# Fitting a helical minibinder to a bacterial TNase-like protein

How can a pair of helices grip a surface that mixes acidic side chains, small hydrophobic patches and exposed loop backbone? Charges need counter-charges or water, nonpolar groups need matching shapes, and backbone needs well-aimed hydrogen bonds. A site on our target, a bacterial TNase-like domain-containing protein, makes all these demands at once.

Target sequence: MGFEVIRHLAYTRFMKNADWLYHYKALVTDAYDGDTVTVEIDLGLKTAIKGEKLRLHRINAPEMRGDEKEAGKVARDYLRGRILGKEVLLETIKDKRGKYGRYLAEIWLEQDGGFININDELVTRGLAVYKEY

Starting minibinder, 63 residues: SQRDEEAEAMERALLVNMRMLKRLIKKYRRRDPAAARRYLQQYRDVRRLYLAIRAERLARQGQ

The predicted pose of the binder on its target:
């Protein structure tokens, strides 16, 4: 409720950038690692996109293999505990890099009357790092 | 205990992320000093969290 109003006001300034027009309610159905999730996106009118795989925007979690494997599992398990099976608000951006392009997402979770950006929370918890370009 | 095991796993994960941040600081130090400063701040924040979790665990263990 409140986050839609806040996001709407912020996005009025950015309505000319098509990459910022896509906001969706979604159910998180899986977290493969600390920066990759699977969602069911609610489009309204009893219509949903199931099984959509998204990358968390702006962050990198440790790899789920090699000498980073334990840290990767810790990040994944934290993310699962926070959002698996919960409704979230997605702010999606198509990744223009690469042949197979995938959607990038900011994930917002309502908690205690406020909104928490899960991408940022992973970084503040020390479980991911911000990307630079 | 389960709580201590979870804390130790978290501590090891934070150390991995601190190492990642050190590499990023070195990578950007000359090419983008502002980015390197942001990574340094992230490193300091992760180190502070690591030390807090470790201290709490050691206090529970009576050390």
């Amino acid at each position: 409720m409140g986050f839609e109003v806040i996001r709407h006001l912020a996005y009025t300034r950015f309505m000319k950038n098509a990459d910022w027009l896509y906001h969706y309610k979604a159910l998180v159905t899986d977290a493969y690692d600390g920066d990759t999730v699977t969602v069911e996106i609610d489009l309204g009118l009893k219509t949903a996109i199931k099984g959509e795989k998204l990358r968390l925007h702006r962050i990198n979690a440790p790899e789920m293999r090699g000498d980073e494997k334990e840290a990767g599992k810790v990040a994944r398990d934290y993310l699962r505990g926070r959002i698996l099976g919960k409704e979230v608000l997605l702010e999606t951006i198509k990744d223009k890099r690469g042949k197979y392009g995938r959607y990038l997402a900011e994930i917002w979770l309502e908690q205690d009357g406020g909104f928490i950006n899960i991408n940022d929370e992973l970084v503040t918890r020390g479980l991911a790092v911000y990307k630079e370009y | 205990s389960q709580r201590d095991e979870e804390a130790e796993a978290m501590e090891r994960a934070l150390l991995v992320n601190m190492r990642m941040l050190k590499r990023l600081i070195k990578k950007y130090r000359r090419r983008d000093p502002a980015a390197a400063r942001r990574y340094l701040q992230q490193y300091r924040d992760v180190r502070r969290l690591y030390l807090a979790i470790r201290a709490e665990r050691l206090a529970r263990q009576g050390q």

All structures and binding changes here come from calculation, not experiment. Each step mutates the current lead, the best binder so far, and is judged against it.

## Step 1: Ala35 to Leu

Problem: Ala35, in the binder's second helix, rests against target Glu132. What does a larger leucine do here?

Solution: Predicted binding is weaker, so alanine stays. Leu35 makes no lasting contact, and target Glu132 loses its salt bridge to binder Arg38 and its packing with Tyr39, although it also escapes the like charge of binder Asp32. The extra bulk probably displaces the glutamate.

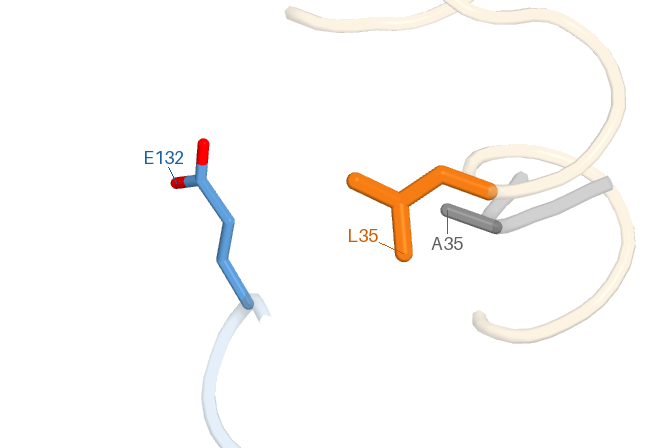
Ala35 to Leu beside target Glu132, with the old side chain gray, the new one orange and the target blue. Each close-up shows one of several predicted models, with close polar atoms joined by dashes; the description keeps to bonds found in a majority of the models.

## Step 2: Gln42 to Trp

Problem: Gln42, in helix 2, lies against target Tyr130 and hydrogen-bonds to its backbone. How does tryptophan compare?

Solution: The calculation strongly disfavors it, and the lead is unchanged. No reliable bound arrangement emerges, so new contacts cannot be read. The large ring may be hard to fit among this design's neighbouring side chains.

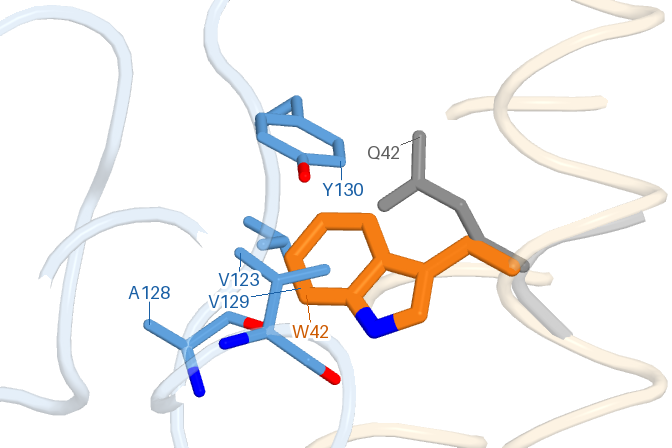
Gln42 to Trp, overlaid on the lead's pose, with target Val123, Ala128, Val129 and Tyr130.

## Step 3: Leu24 to Val

Problem: Leu24, in helix 1, only grazes target Val129. What follows from shortening it to valine?

Solution: Binding is predicted to be greatly impaired, and leucine remains. The binder can no longer be placed with confidence, which so light a contact does not explain. Valine suits helices less well than leucine and may unsettle the binder's own fold.

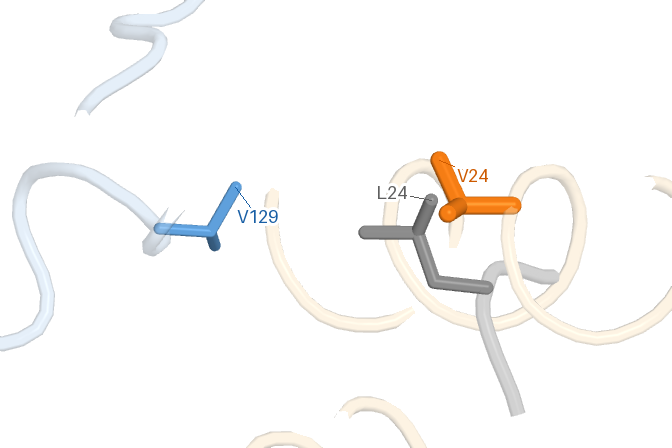
Leu24 to Val near target Val129.

## Step 4: Glu8 to Met, Tyr39 to His and Gln42 to Ser

Problem: Glu8, in helix 1, has no regular target partner. In helix 2, Tyr39 leans on target Glu132 and hydrogen-bonds to the backbone there and at Tyr130, which binder Gln42 also holds. What happens with methionine, histidine and serine, respectively?

Solution: The modelled interface improves greatly, and this variant becomes the current lead. His39 touches and hydrogen-bonds to target Glu132, while Met8 and Ser42 make no steady contact. Binder Asn17 gains a hydrogen bond to the backbone of target Ala128. Smaller side chains on helix 2 may let the target loop settle better, but no single mutation can take the credit.

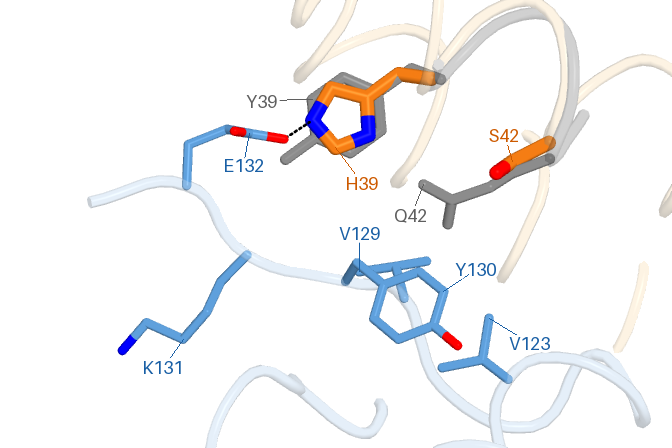
Tyr39 to His and Gln42 to Ser, with target Val123 and Val129 through Glu132.

## Step 5: Leu14 to Tyr, Ala35 to His and His39 to Lys

Problem: Leu14, in helix 1, covers target Gly126, while binder Ala35 and His39 meet target Glu132. How do tyrosine, histidine and lysine fare in their places?

Solution: Predicted binding is far weaker, and the set is dropped. With no dependable model of the complex, the cause is uncertain. Added bulk at positions 14 and 35 could outweigh any attraction between lysine and the glutamate.

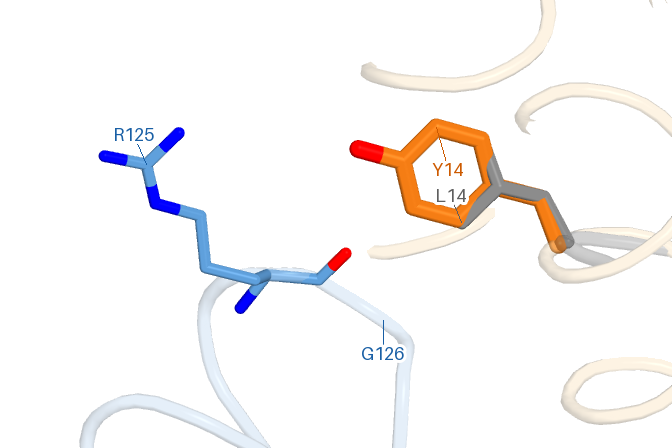
Leu14 to Tyr, overlaid on the lead's pose, with target Arg125 and Gly126.

## Step 6: Asn17 to Tyr, Met20 to Phe and Tyr28 to Asn

Problem: Along helix 1, Asn17 hydrogen-bonds to the target backbone at Gly126 and Ala128, Met20 sits against target Pro62 and Val129, and Tyr28 touches target Glu132. What if they become tyrosine, phenylalanine and asparagine?

Solution: The combination is predicted to be very harmful and is not kept. The binder finds no convincing position. Tyrosine probably cannot reproduce asparagine's close approach to the backbone, though either accompanying mutation could also be responsible.

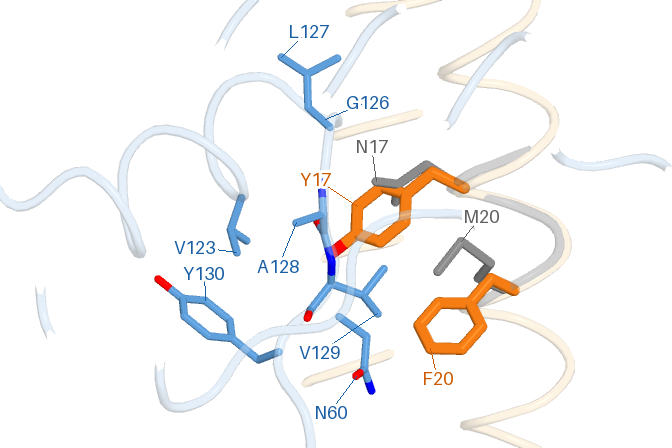
Asn17 to Tyr and Met20 to Phe, overlaid on the lead's pose, with target Asn60, Val123 and Gly126 through Tyr130.

## Step 7: Tyr28 to Arg

Problem: Tyr28, late in helix 1, lies against target Glu132. How does a positively charged arginine serve beside this acid?

Solution: It is heavily disfavored by the calculation, so tyrosine stays. The complex is too uncertain to show a salt bridge. The ring may supply a firm packing surface that a flexible, charged chain cannot replace.

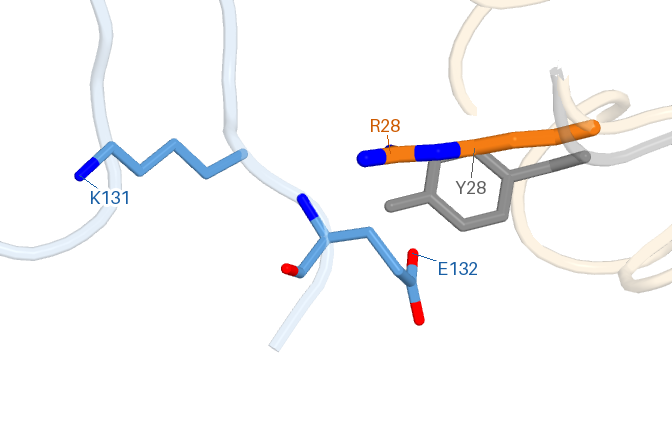
Tyr28 to Arg near target Lys131 and Glu132.

## Step 8: Asn17 to Trp, Leu21 to Val and Ala35 to Arg

Problem: Asn17 holds the target's loop backbone, Leu21 one turn along touches target Val129, and Ala35 meets target Glu132. What do tryptophan, valine and arginine bring?

Solution: They are predicted to impair binding severely, and the lead stands. No trustworthy binding mode appears. Losing the amide at 17 and crowding position 35 are plausible causes, but the effects cannot be separated.

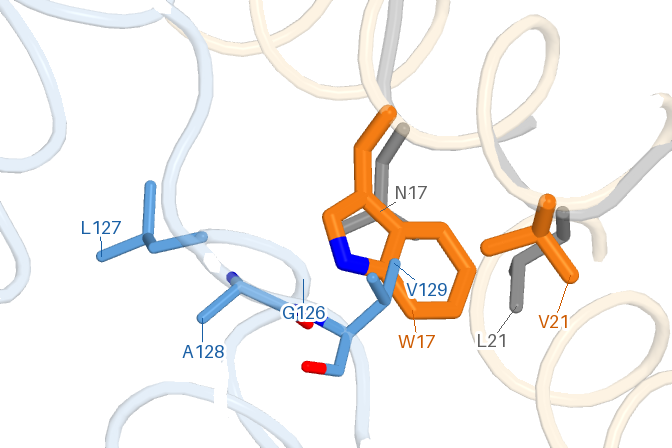
Asn17 to Trp and Leu21 to Val, overlaid on the lead's pose, with target Gly126 through Val129.

## Step 9: Ala13 to Met

Problem: Ala13, in helix 1, faces Ala71 and Val74 on a target helix. How does methionine suit this nonpolar patch?

Solution: Predicted binding is much weaker, so alanine is retained. The variant has no well-defined place on the target. The helices probably approach so closely that a methyl group fills the gap, and a longer chain would force them apart.

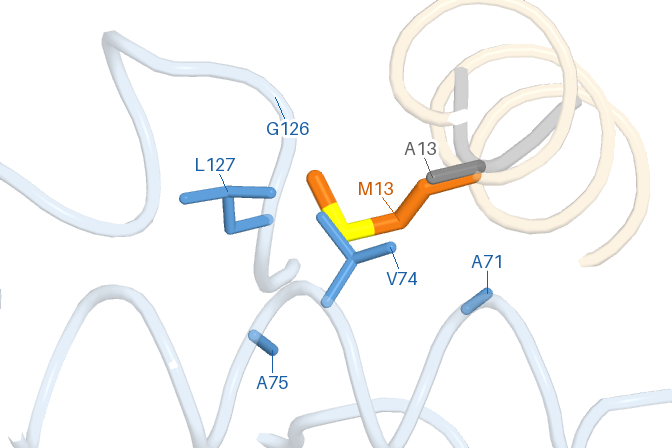
Ala13 to Met, overlaid on the lead's pose, with target Ala71, Val74, Ala75, Gly126 and Leu127.

## Step 10: Asn17 to Trp, Met20 to Leu and Leu49 to Asp

Problem: Asn17 bonds to the target loop, Met20 touches target Pro62 and Val129, and Leu49, in helix 2, rests on target Arg125. What results from tryptophan, leucine and aspartate?

Solution: The modelled interface deteriorates sharply, and none is carried forward. The docking is too doubtful to tell whether Asp49 pairs with target Arg125. Replacing Asn17 is again a suspect, though altered packing at 20 or 49 may contribute.

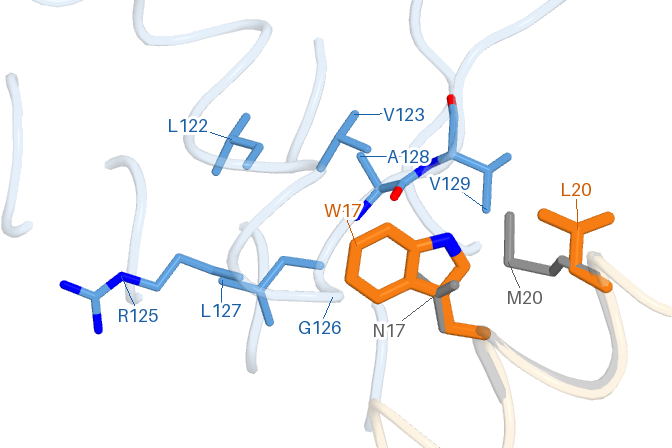
Asn17 to Trp and Met20 to Leu, overlaid on the lead's pose, with target Leu122, Val123 and Arg125 through Val129.

## Step 11: Ala13 to Ser, Leu14 to Lys and Asn17 to Gln

Problem: Ala13 contacts target Ala71 and Val74, while binder Leu14 and Asn17 meet the target loop at Gly126. How do serine, lysine and glutamine perform?

Solution: The calculation disfavors them by a wide margin, leaving the lead as it is. No credible complex forms in the model. Glutamine may carry its amide too far out, and the other mutations bring polar groups into nonpolar contacts; any of these could matter.

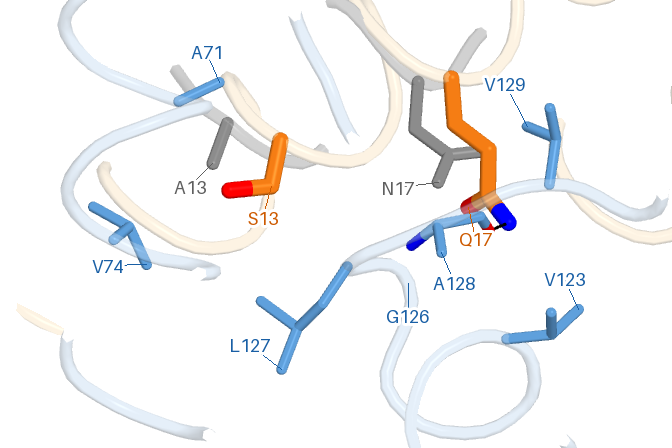
Asn17 to Gln and Ala13 to Ser, with target Ala71, Val74 and Gly126 through Val129.

## Step 12: Asp45 to Asn

Problem: Asp45, in helix 2, has no persistent contact with the target. Does swapping its carboxylate for asparagine's neutral amide matter?

Solution: Predicted binding is stronger, and Asn45 joins the current lead. It has no steady partner either, so contacts do not explain the gain. Removing a negative charge may ease long-range repulsion from this acidic site.

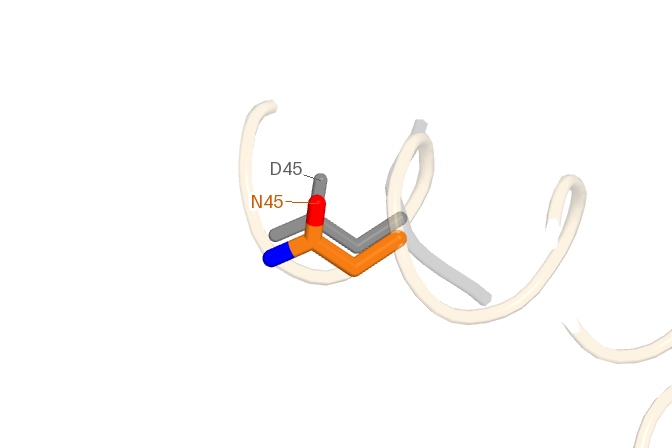
Asp45 to Asn, with no target residue close enough to draw.

## Step 13: Pro33 to Arg

Problem: Pro33, at the start of helix 2, makes no regular target contact. What does arginine do there?

Solution: The mutation is predicted to be harmless but no real help, so proline stays. Arg33 likewise finds no partner, suggesting that positive charge is not rewarded just anywhere on the binder.

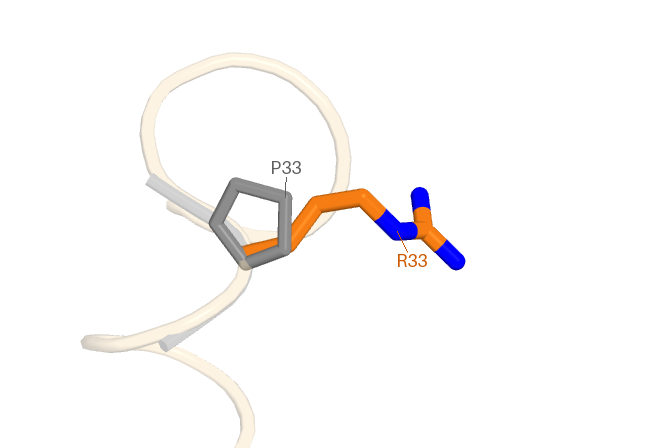
Pro33 to Arg, with no target residue close enough to draw.

## Step 14: Leu49 to Phe

Problem: Leu49 lies against target Arg125. How does an aromatic phenylalanine compare?

Solution: Predicted binding falls steeply, and leucine is kept. Phe49 still meets target Arg125, and binder His39 gains contact with target Tyr130, but binder Val16 loses target Glu68. The ring may tilt the binder, disturbing a distant part of the interface.

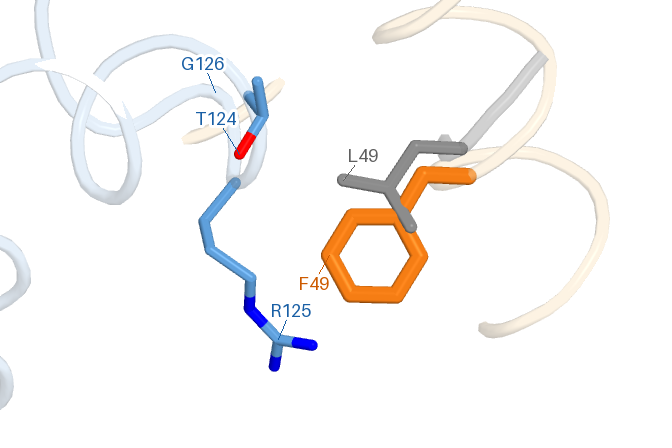
Leu49 to Phe beside target Thr124, Arg125 and Gly126.

## Step 15: Leu21 to Asn

Problem: Leu21, in helix 1, makes a hydrophobic contact with target Val129. What happens with a polar asparagine?

Solution: The mutation is favored by the calculation and enters the current lead. Asn21 only brushes target Val129, while binder His39 now rests against target Tyr130. Less bulk may let the loop seat better, although the same His39 contact appears in step 14 and cannot be the whole explanation.

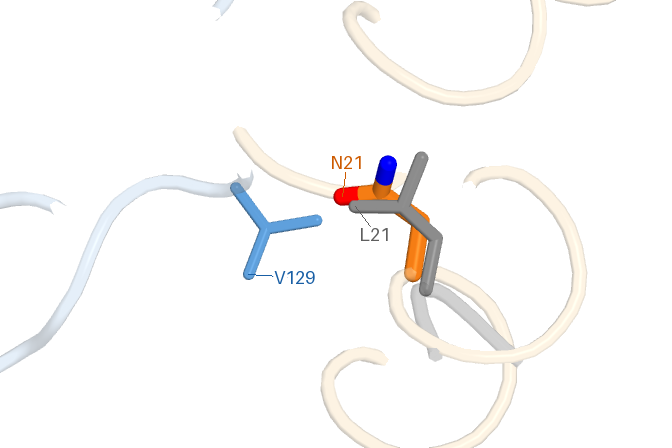
Leu21 to Asn beside target Val129.

## Step 16: Arg12 to Leu, Asn21 to Trp and Leu24 to Thr

Problem: In helix 1, Arg12 forms a salt bridge with target Glu70, Asn21 skims target Val129, and Leu24 now packs against that valine. What do leucine, tryptophan and threonine do?

Solution: Together they are predicted to be very harmful, and the lead holds. The binder's placement becomes unreliable. The lost charge pair, crowding at 21 and another short, branched residue at 24 are all possible causes.

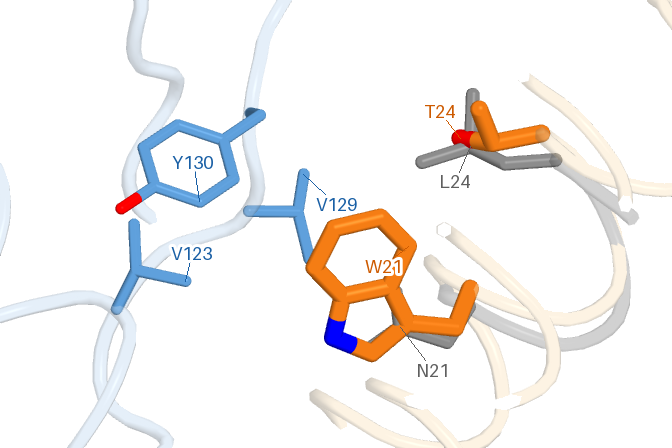
Asn21 to Trp and Leu24 to Thr, with target Val123, Val129 and Tyr130.

## Step 17: Ser42 to Trp

Problem: Ser42 now lightly touches target Val123 and Tyr130. How does tryptophan fare at this position in the current lead?

Solution: Predicted binding is about the same, so serine stays. Trp42 spreads over target Val123, Thr124 and Tyr130, while binder Val46 loses target Gly126, perhaps an even trade. The contrast with step 2 suggests that tolerance for the ring depends on its surroundings, possibly the smaller residue now at 39.

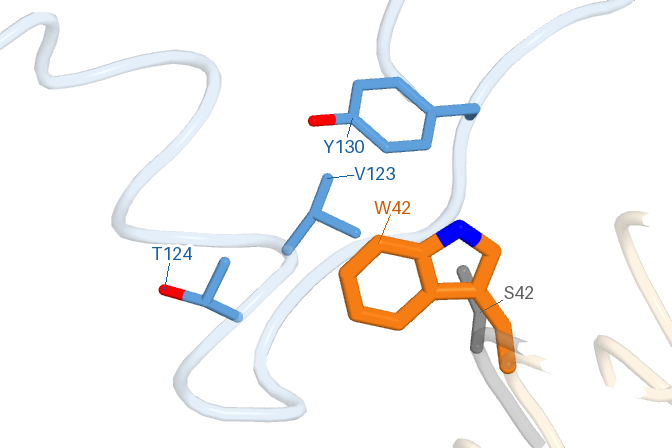
Ser42 to Trp beside target Val123, Thr124 and Tyr130.

## Step 18: Arg23 to His

Problem: Arg23, in helix 1, forms a salt bridge with target Glu68. What is the effect of a shorter, mostly neutral histidine?

Solution: The calculation sees little difference, and the lead keeps arginine. His23 has no lasting target contact. The bridge probably contributes little, as is common when water competes for charged groups.

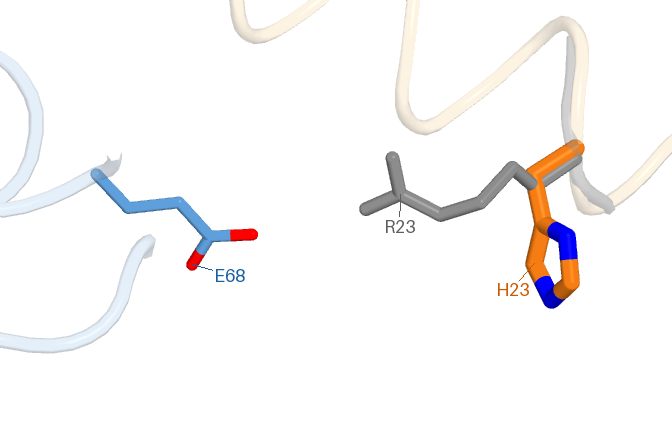
Arg23 to His near target Glu68.

## Step 19: Asn17 to Leu

Problem: Asn17 hydrogen-bonds to the backbone of target Gly126 and Ala128. What happens with leucine, similar in size but nonpolar?

Solution: Binding is predicted to be far weaker, so asparagine remains. The model cannot settle on a bound position. This mutation isolates position 17, and the likely reason is that leucine covers backbone groups without offering them hydrogen bonds.

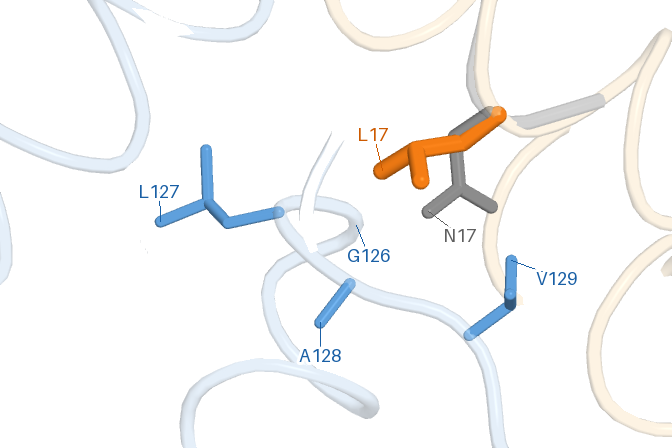
Asn17 to Leu, overlaid on the lead's pose, with target Gly126 through Val129.

## What this target asks of a binder

The best design of the series carries Glu8 to Met, Leu21 to Asn, Tyr39 to His, Gln42 to Ser and Asp45 to Asn. Its interface is confidently modelled, and its predicted binding is far stronger than that of the start.

Final sequence: SQRDEEAMAMERALLVNMRMNKRLIKKYRRRDPAAARRHLQSYRNVRRLYLAIRAERLARQGQ

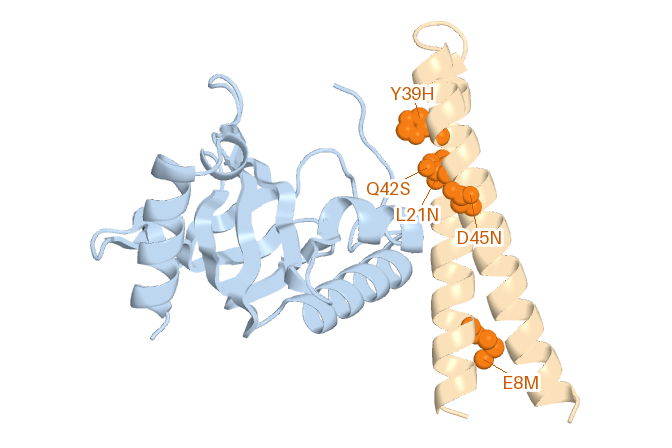
The final complex, with the target pale blue, the binder pale orange and side chains that differ from the start as orange spheres.

On helix 1, the predictions favor asparagine at 17, bonded to the backbone of target Gly126 and Ala128, and a small alanine at 13 against target Ala71 and Val74. They prefer leucine to valine at 24, by target Val129, and tyrosine to arginine at 28, by target Glu132. At 21, asparagine outranks leucine. Binder Met10, Leu14, Val16 and Met20 add packing and Arg12 adds a salt bridge, though none is tested alone.

On helix 2, the predictions favor alanine at 35, leucine at 49 against target Arg125, and a neutral amide at 45. His39 and Ser42 are favored as part of a set with Met8. Positions 23 and 33 tolerate the mutations tried, while room at 42 appears to depend on the rest of the binder.

The calculations argue against adding bulk at 13, 35 or 49, shortening Leu24, trading the ring at 28 for a positive charge, and replacing Asn17, whose loss is strongly disfavored in every variant that includes it.